The target is a glycosyltransferase from Escherichia coli. Its site combines strands rich in hydrophobic side chains with loops and helices that add polar and charged groups.

Target sequence: MKKTIILIPVYNDKGDLLKTLNSINEDDDNFEILIIDDGSVIPLTLPREKYKFKINIFRLSENMGITKALNTGLDIISNRKDIDYIARLDAGDIQQPNRITIQKKTFESDSELVMLGTNVKFYDTNHNYLFDTKLPLTDIQIKKEKYIRSCFIHPSVMFTKRIIDQGMRYSTKFPAAEDYEFFVRIILNYKVSNFDKSFLYCFD

The binder is a nanobody (VHH), which starts as: EVQLVESGGGQVETGGSLRLSCQASGSLSSIFLVAWFRQRPGKEREFVATIMIASGGATYGSSVKGRFTISRDNAKSTVYLQMNSLKPEDTAVYYCYAYRGRSRSWGQGTQVTVSS

Predicted complex (target, then binder):
Amino acid sequence: MKKTIILIPVYNDKGDLLKTLNSINEDDDNFEILIIDDGSVIPLTLPREKYKFKINIFRLSENMGITKALNTGLDIISNRKDIDYIARLDAGDIQQPNRITIQKKTFESDSELVMLGTNVKFYDTNHNYLFDTKLPLTDIQIKKEKYIRSCFIHPSVMFTKRIIDQGMRYSTKFPAAEDYEFFVRIILNYKVSNFDKSFLYCFD
Amino acid sequence: EVQLVESGGGQVETGGSLRLSCQASGSLSSIFLVAWFRQRPGKEREFVATIMIASGGATYGSSVKGRFTISRDNAKSTVYLQMNSLKPEDTAVYYCYAYRGRSRSWGQGTQVTVSS
């Protein structure tokens, strides 16, 4: 049974984190949450007993920035031998039901696939629908894009642990663009895709 | 942290045109999308238009489609809303919004008033 870790970096945002955790509803329960507390002023504590899934929190001693937080999470995950997939999620985003279940199933049906993202639905604070993003879907379409760095919405991606085991990490050389640079390296070297439905949505 | 400043609002007659600007305090390259929202008197804030910064792909609310055009100028770190064939029901405070994944930013708004 292949296992997923959901990686969530957090800094001073417990309220948004709780909203995100409460949105996680999966038919396939073979996943865990890894939260990297990037030195929040008040250390994160969570009512873990209220969740059906395992939550681990790792706290950095001080705010080190998103790149360090993400890479700390990847280092922790690389030491696990029972993990096959890494899914990104950000505090404040609301996950649609079964996002992890369906992305995992897609990976199981395509052994060459390394990274899979989704489109995102946007809703207002009154839960009225606004719009969907429209990303290219297939590996071929994505690799043909002039701006390949913009083909994936970072908090919607799932990727195989294999690339992390091979040493892949976010670069510190691209502040405010670390996710774009990370995605470009994956796109250029591996098979990637976006799922044709939106599985993540954002309130404003 | 991105700061957004709207400009270009004002008073115009029915059938007229205005162009709103939303200037970001840095490169647009770190922003996934920019959207315009508006709040009409006594109403909830509503979606007007959005543009994906990298591709330029745009989506419009049904009440403005065909009349409004959203565009961007990455060199000026600015997103525009061209509003044509204005109607009195377009009277509102117009807000610029930026989505960067981890953070979301709102401008302070600019007033548009369409007289009959």
């Amino acid at each position: 049974m292949k296992k997923t870790i959901i990686l969530i970096p957090v800094y001073n945002d417990k309220g948004d984190l709780l909203k995100t955790l409460n949105s996680i509803n999966e038919d396939d329960d073979n996943f865990e949450i890894l939260i990297i507390d990037d030195g929040s002023v008040i250390p994160l504590t969570l009512p873990r007993e209220k969740y059906k899934f395992k939550i681990n929190i790792f706290r950095l001693s001080e705010n080190m920035g998103i790149t360090k937080a993400l890479n700390t999470g990847l280092d922790i995950i690389s030491n696990r031998k029972d993990i096959d997939y890494i899914a990104r999620l950000d505090a404040g985003d609301i996950q649609q039901p079964n996002r992890i279940t369906i992305q995992k199933k897609t990976f199981e049906s395509d052994s060459e696939l390394v990274m899979l993202g989704t489109n995102v639905k946007f809703y207002d604070t009154n839960h009225n629908y606004l719009f969907d993003t429209k990303l290219p879907l297939t590996d071929i379409q994505i690799k043909k894009e002039k701006y390949i760095r913009s083909c994936f919405i970072h908090p919607s991606v799932m990727f195989t642990k294999r690339i992390i085991d091979q040493g892949m990490r976010y670069s510190t050389k691209f502040p405010a663009a670390e996710d774009y640079e990370f995605f470009v390296r994956i796109i250029l070297n591996y098979k990637v895709s976006n799922f044709d439905k939106s599985f993540l949505y954002c309130f404003d | 942290e991105v700061q957004l400043v709207e400009s270009g609002g004002g008073q115009v007659e029915t059938g007229g045109s205005l162009r709103l600007s939303c200037q970001a305090s840095g490169s647009l390259s770190s922003i996934f999308l920019v959207a315009w929202f508006r709040q009409r008197p006594g109403k909830e804030r509503e979606f007007v238009a959005t543009i994906m910064i990298a591709s330029g792909g745009a989506t419009y609310g049904s009440s403005v489609k065909g009349r409004f055009t959203i565009s961007r100028d990455n060199a000026k770190s600015t997103v525009y809303l061209q509003m044509n064939s204005l109607k009195p029901e377009d009277t509102a405070v117009y807000y610029c919004y930026a989505y960067r994944g981890r953070s979301r930013s709102w401008g302070q708004g600019t007033q548009v008033t369409v007289s009959s």

Numbering runs sequentially along each chain, without an antibody numbering scheme. All structures and effects on binding are computed rather than measured. Each trial mutates the incumbent, the best design so far, and only improvements are carried forward.

Trial 1. True or false: R104E in CDR3 costs the binder some binding.

Result: True, predicted binding drops. R104 forms a salt bridge with target D93, whereas the variant cannot be placed reliably. Glutamate probably turns that attraction into repulsion.

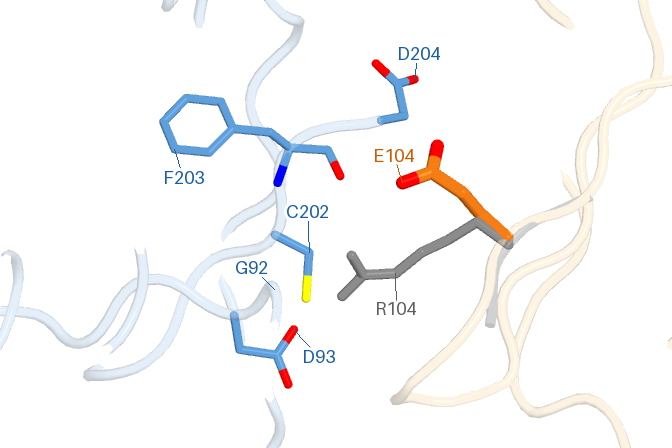
R104E laid onto the earlier pose near target D93 and D204, with the old side chain gray, the new one orange and target residues blue. Dashes in these pictures mark polar contacts in a single prediction; the discussion ignores those that don't recur across predictions.

Trial 2. Where does R102V in CDR3 stand relative to the incumbent?

Result: Behind it in predicted binding. R102 rests against target I66 and forms a salt bridge with target D90. Valine leaves the binding mode uncertain, plausibly because it has neither the reach nor the charge.

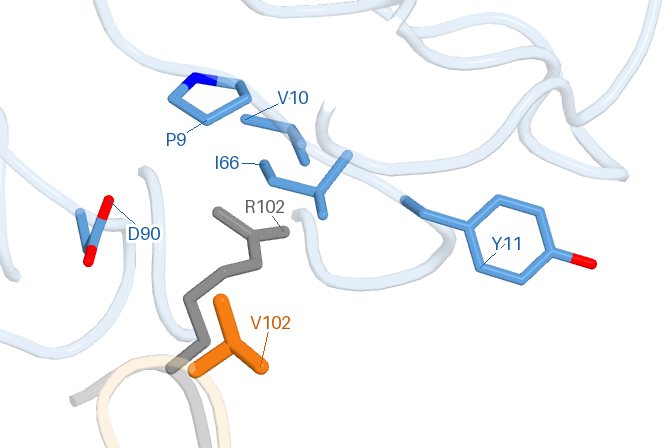
R102V laid onto the earlier pose near target I66 and D90.

Trial 3. Is I31F in CDR1 bad news for binding?

Result: Yes, modelled binding weakens. I31 only grazes target Y180, yet with phenylalanine no dependable complex emerges. So slight a contact does not explain the loss.

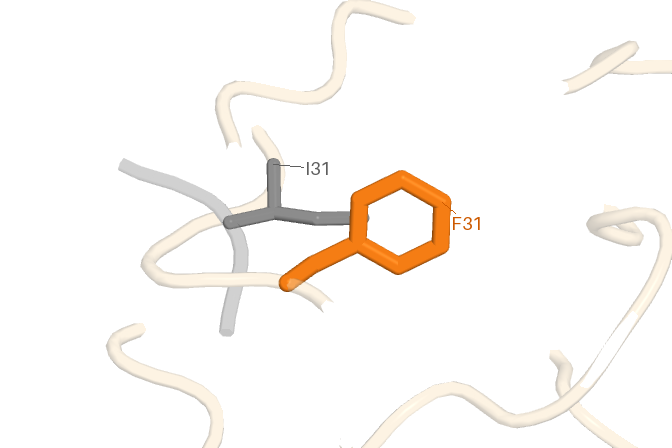
I31F, with no target residue close enough to be drawn.

Trial 4. Would you expect S30G in CDR1 to destabilise the complex?

Result: No, the complex is predicted to be more stable, and S30G is kept. S30 hardly reaches target Y180, but the G30 backbone hydrogen-bonds to target S150 and Y180. Binder M52 also gains contact with target L135. Glycine allows backbone angles that other residues resist, which may let the loop settle against the target.

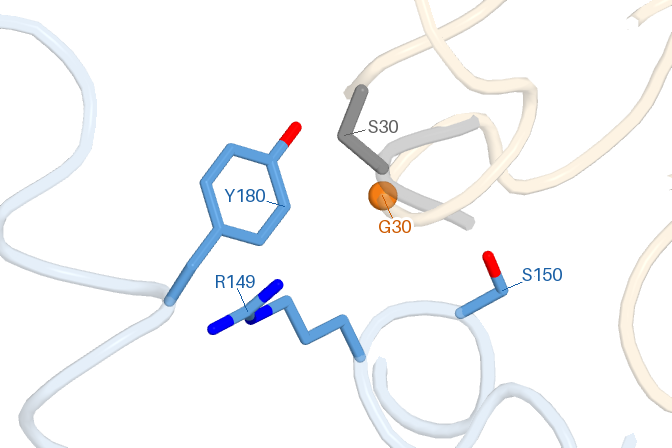
S30G near target R149, S150 and Y180, with the old binder laid onto the new pose.

Trial 5. True or false: R102P in CDR3 costs the binder some binding.

Result: True, and the predicted loss is large. R102 lies against target D90 and pairs with its charge, while the variant has no clear placement. Like valine, proline removes the charge, and its ring may also distort the loop.

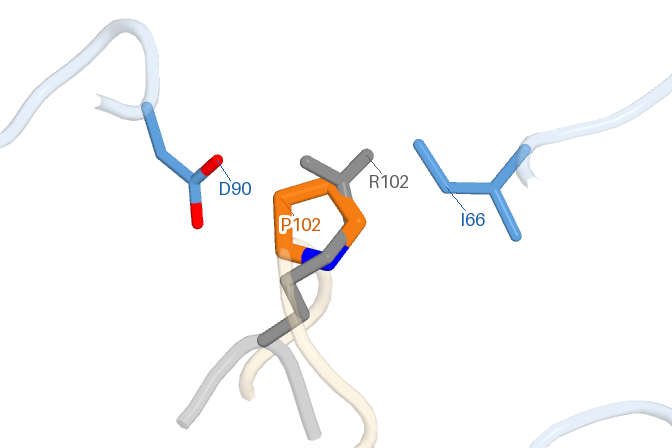
R102P near target I66 and D90.

Trial 6. Where does S55R in CDR2 stand against the incumbent?

Result: Behind it in computed binding. S55 hydrogen-bonds to the backbone of target K134, and the variant docks only uncertainly. Arginine may be too long to replace a small hydroxyl there, and it brings positive charge near a lysine.

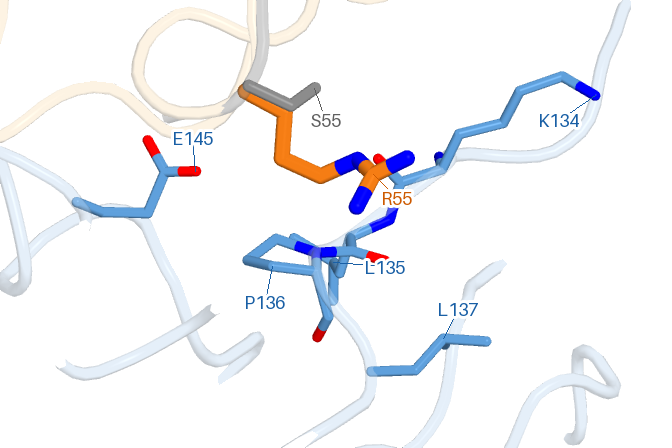
S55R laid onto the earlier pose near target K134, L135 and E145.

Trial 7. Is G57Y in CDR2 bad news for binding?

Result: No, it is good news for predicted binding, and G57Y joins S30G in the incumbent. G57 has no lasting contact, whereas Y57 lies against target K134. An aromatic ring suits lysine's long hydrocarbon stem and charged tip, which may explain the gain.

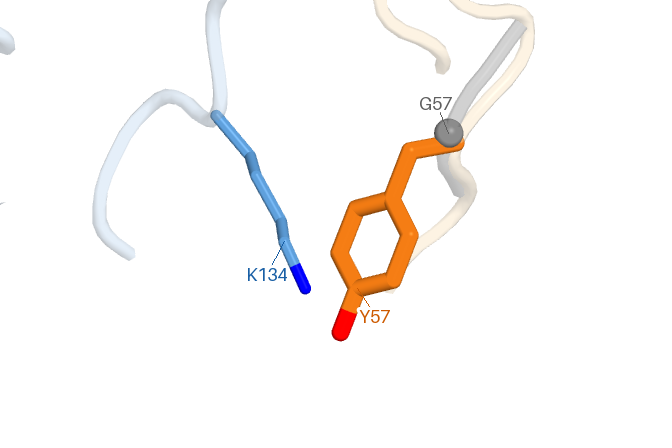
G57Y beside target K134.

Trial 8. Would you expect Y99I in CDR3 to destabilise the complex?

Result: Yes, the modelled complex is much less stable. Y99 nestles against target F122 and C202, and isoleucine yields no trustworthy arrangement. Hydrophobicity alone seems insufficient, so the ring's shape or reach probably matters.

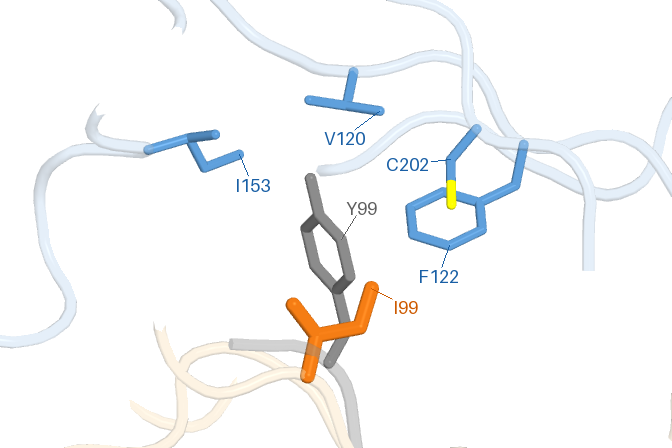
Y99I laid onto the earlier pose near target F122 and C202.

Trial 9. True or false: R100Y in CDR3 costs the binder some binding.

Result: True, predicted binding falls sharply. R100 both leans on target Y180 and hydrogen-bonds to it, while Y100 offers only a backbone hydrogen bond. The rigid ring apparently cannot follow the flexible arginine's path.

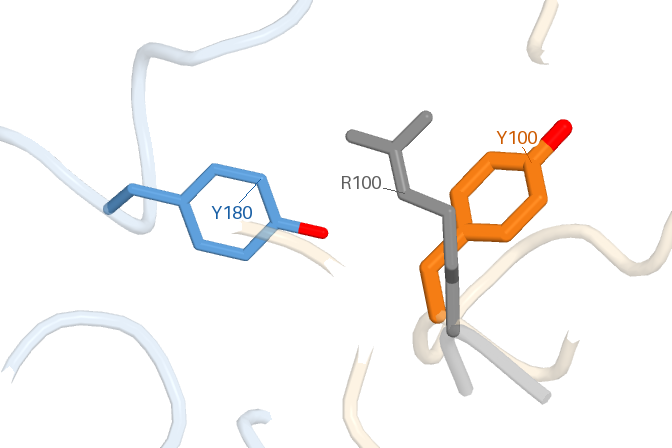
R100Y beside target Y180.

Trial 10. Where does I31Y in CDR1 stand relative to the incumbent?

Result: Behind it in modelled binding. Either residue hydrogen-bonds through its backbone to target S150, but binder G30 and R100 lose their hydrogen bonds to target Y180. Meanwhile, binder R100 gains a salt bridge with target D179, and binder R102 escapes the like charge of target R88. The lost bonds seem to outweigh these electrostatic benefits.

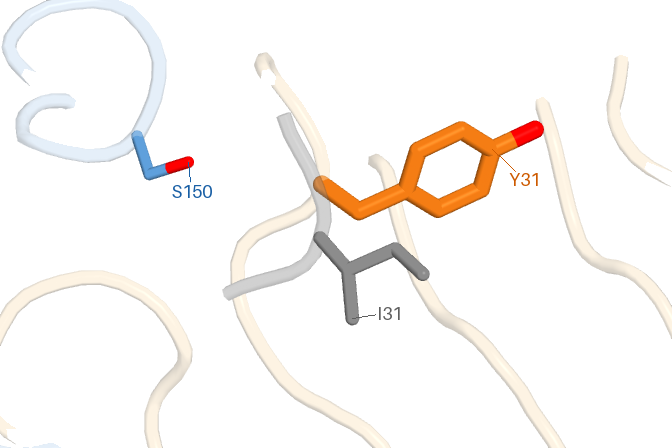
I31Y beside target S150.

Trial 11. Is L33F in CDR1 bad news for binding?

Result: Yes, very bad news for predicted binding. L33 fits against target F122 and F131, and the variant finds no convincing position. Phenylalanine is also hydrophobic, but probably too bulky for this space.

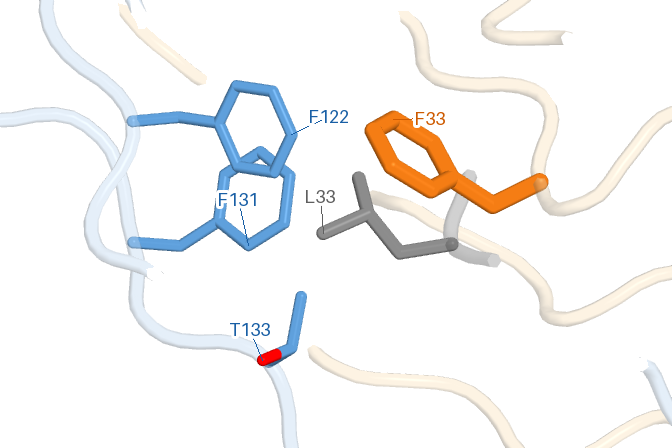
L33F near target F122, F131 and T133.

Trial 12. Would you expect I53K in CDR2 to destabilise the complex?

Result: Yes, computed stability declines. I53 presses against target S150, whereas K53 merely brushes target Y147 and S150. Binder G30 also loses its hydrogen bond to that serine, suggesting that isoleucine helps keep the neighbouring loop seated.

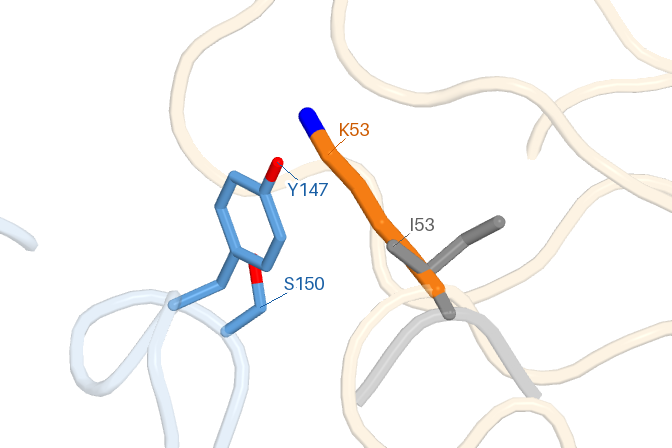
I53K near target Y147 and S150.

Trial 13. True or false: Y99V in CDR3 costs the binder some binding.

Result: True, a great deal of predicted binding is lost. Tyrosine's contacts with target F122 and C202 give way to an ill-defined complex. Valine is even shorter than isoleucine and presumably cannot cover this patch.

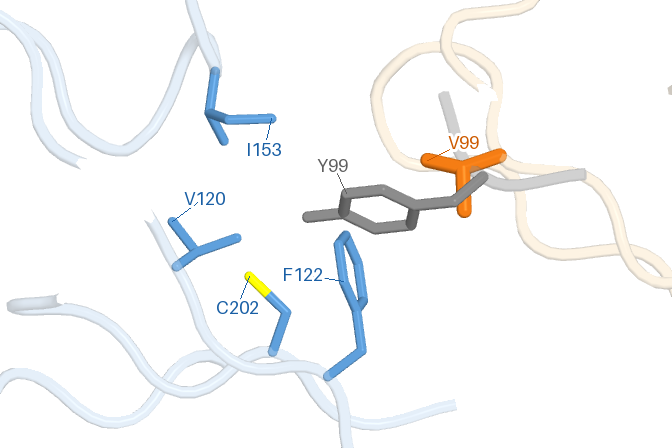
Y99V near target V120, F122, I153 and C202.

Trial 14. Where does Y57S in CDR2 stand against the incumbent?

Result: Far behind it in predicted binding. Serine still touches target K134, as tyrosine does. Elsewhere, binder Y97 loses its hydrogen bond to target D204, while binder W106 gains contact with that aspartate. The contacts do not fully explain so large a drop, though tyrosine's advantage over both glycine and serine suggests that its broad surface matters.

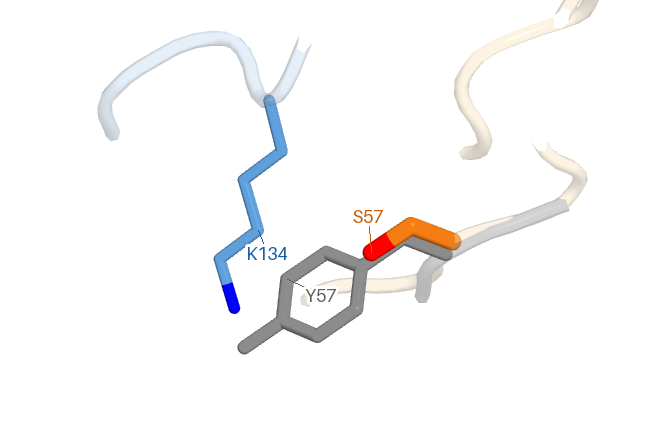
Y57S beside target K134.

Trial 15. Is Y99D in CDR3 bad news for binding?

Result: Yes, computed binding is far weaker. The ring that meets target F122 and C202 is gone, and the binder's placement becomes doubtful. Aspartate is short, and its charge is probably costly to bury against this nonpolar surface.

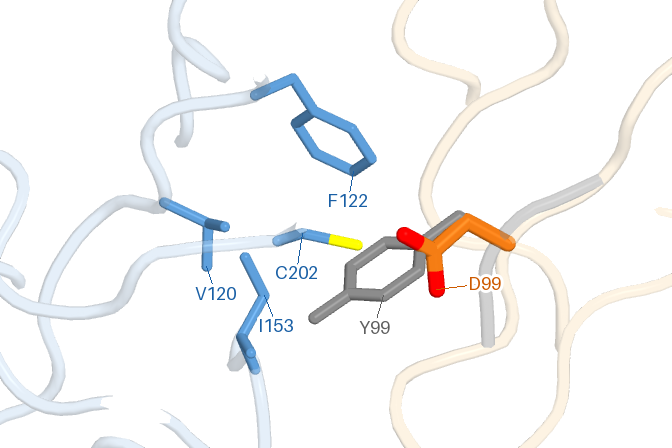
Y99D laid onto the earlier pose near target F122 and C202.

Trial 16. Would you expect L33Y in CDR1 to destabilise the complex?

Result: Yes, the predicted destabilisation is large. Leucine sits against target F122 and F131, but tyrosine gives no reliable fit. As with phenylalanine, crowding is a likely cause.

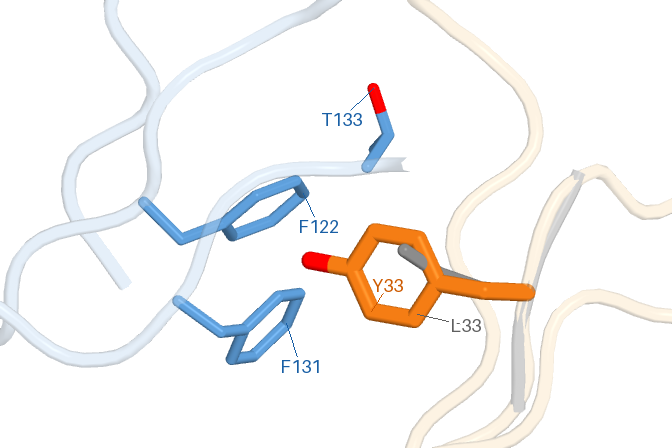
L33Y laid onto the earlier pose near target F122, F131 and T133.

Trial 17. True or false: F32I in CDR1 costs the binder some binding.

Result: False, predicted binding improves, and F32I is kept. F32 contacts target S150, F152, I153 and H154, of which I32 retains only S150 and I153. The smaller side chain may fit with less strain, although the contacts alone do not explain the gain.

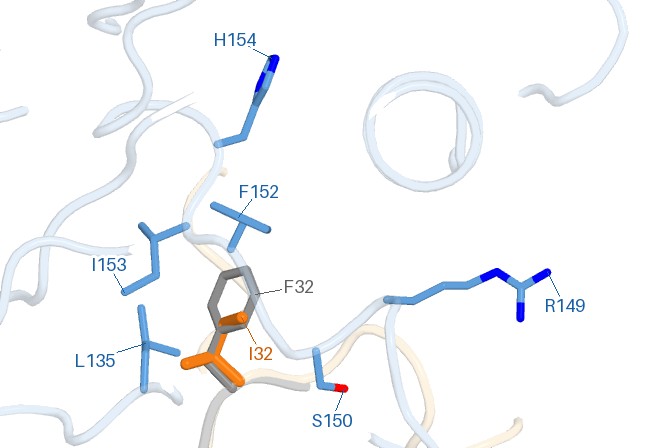
F32I near target S150, F152, I153 and H154.

The best design overall is S30G/F32I/G57Y. It is predicted to bind far better than the start, with moderate confidence in the modelled interface.

Final sequence: EVQLVESGGGQVETGGSLRLSCQASGSLSGIILVAWFRQRPGKEREFVATIMIASGYATYGSSVKGRFTISRDNAKSTVYLQMNSLKPEDTAVYYCYAYRGRSRSWGQGTQVTVSS

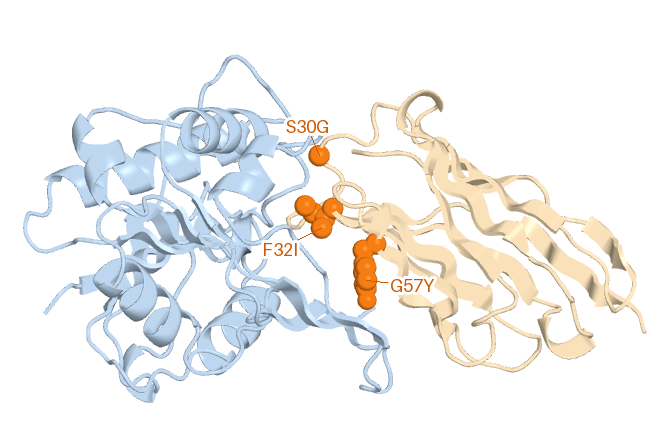
The whole final complex, with the target pale blue, the binder pale orange and the S30G/F32I/G57Y changes as orange spheres.

For this target, the predictions favor a closely fitted hydrophobic core. Binder L33 meets target F122 and F131, and binder Y99 covers target F122, I153 and C202. Framework residues F37 and F47 extend this patch to target L130, though no trial tests them.

Around the core, they favor glycine at binder position 30 for backbone hydrogen bonds to target S150 and Y180, and isoleucines at 31, 32 and 53 near that serine. Beside target K134, they favor a small serine at binder position 55 and a broad tyrosine at 57. Arginine is preferred at binder position 100, against target Y180, and at 102 and 104. The latter two start in salt bridges with target D90 and D93, although neither bridge appears in the final model.

The changes to avoid in the binder, on these predictions, are aromatic rings at 31, 33 or 100, shorter side chains at 57 or 99, long basic side chains at 53 or 55, and loss of the arginine at 102 or 104.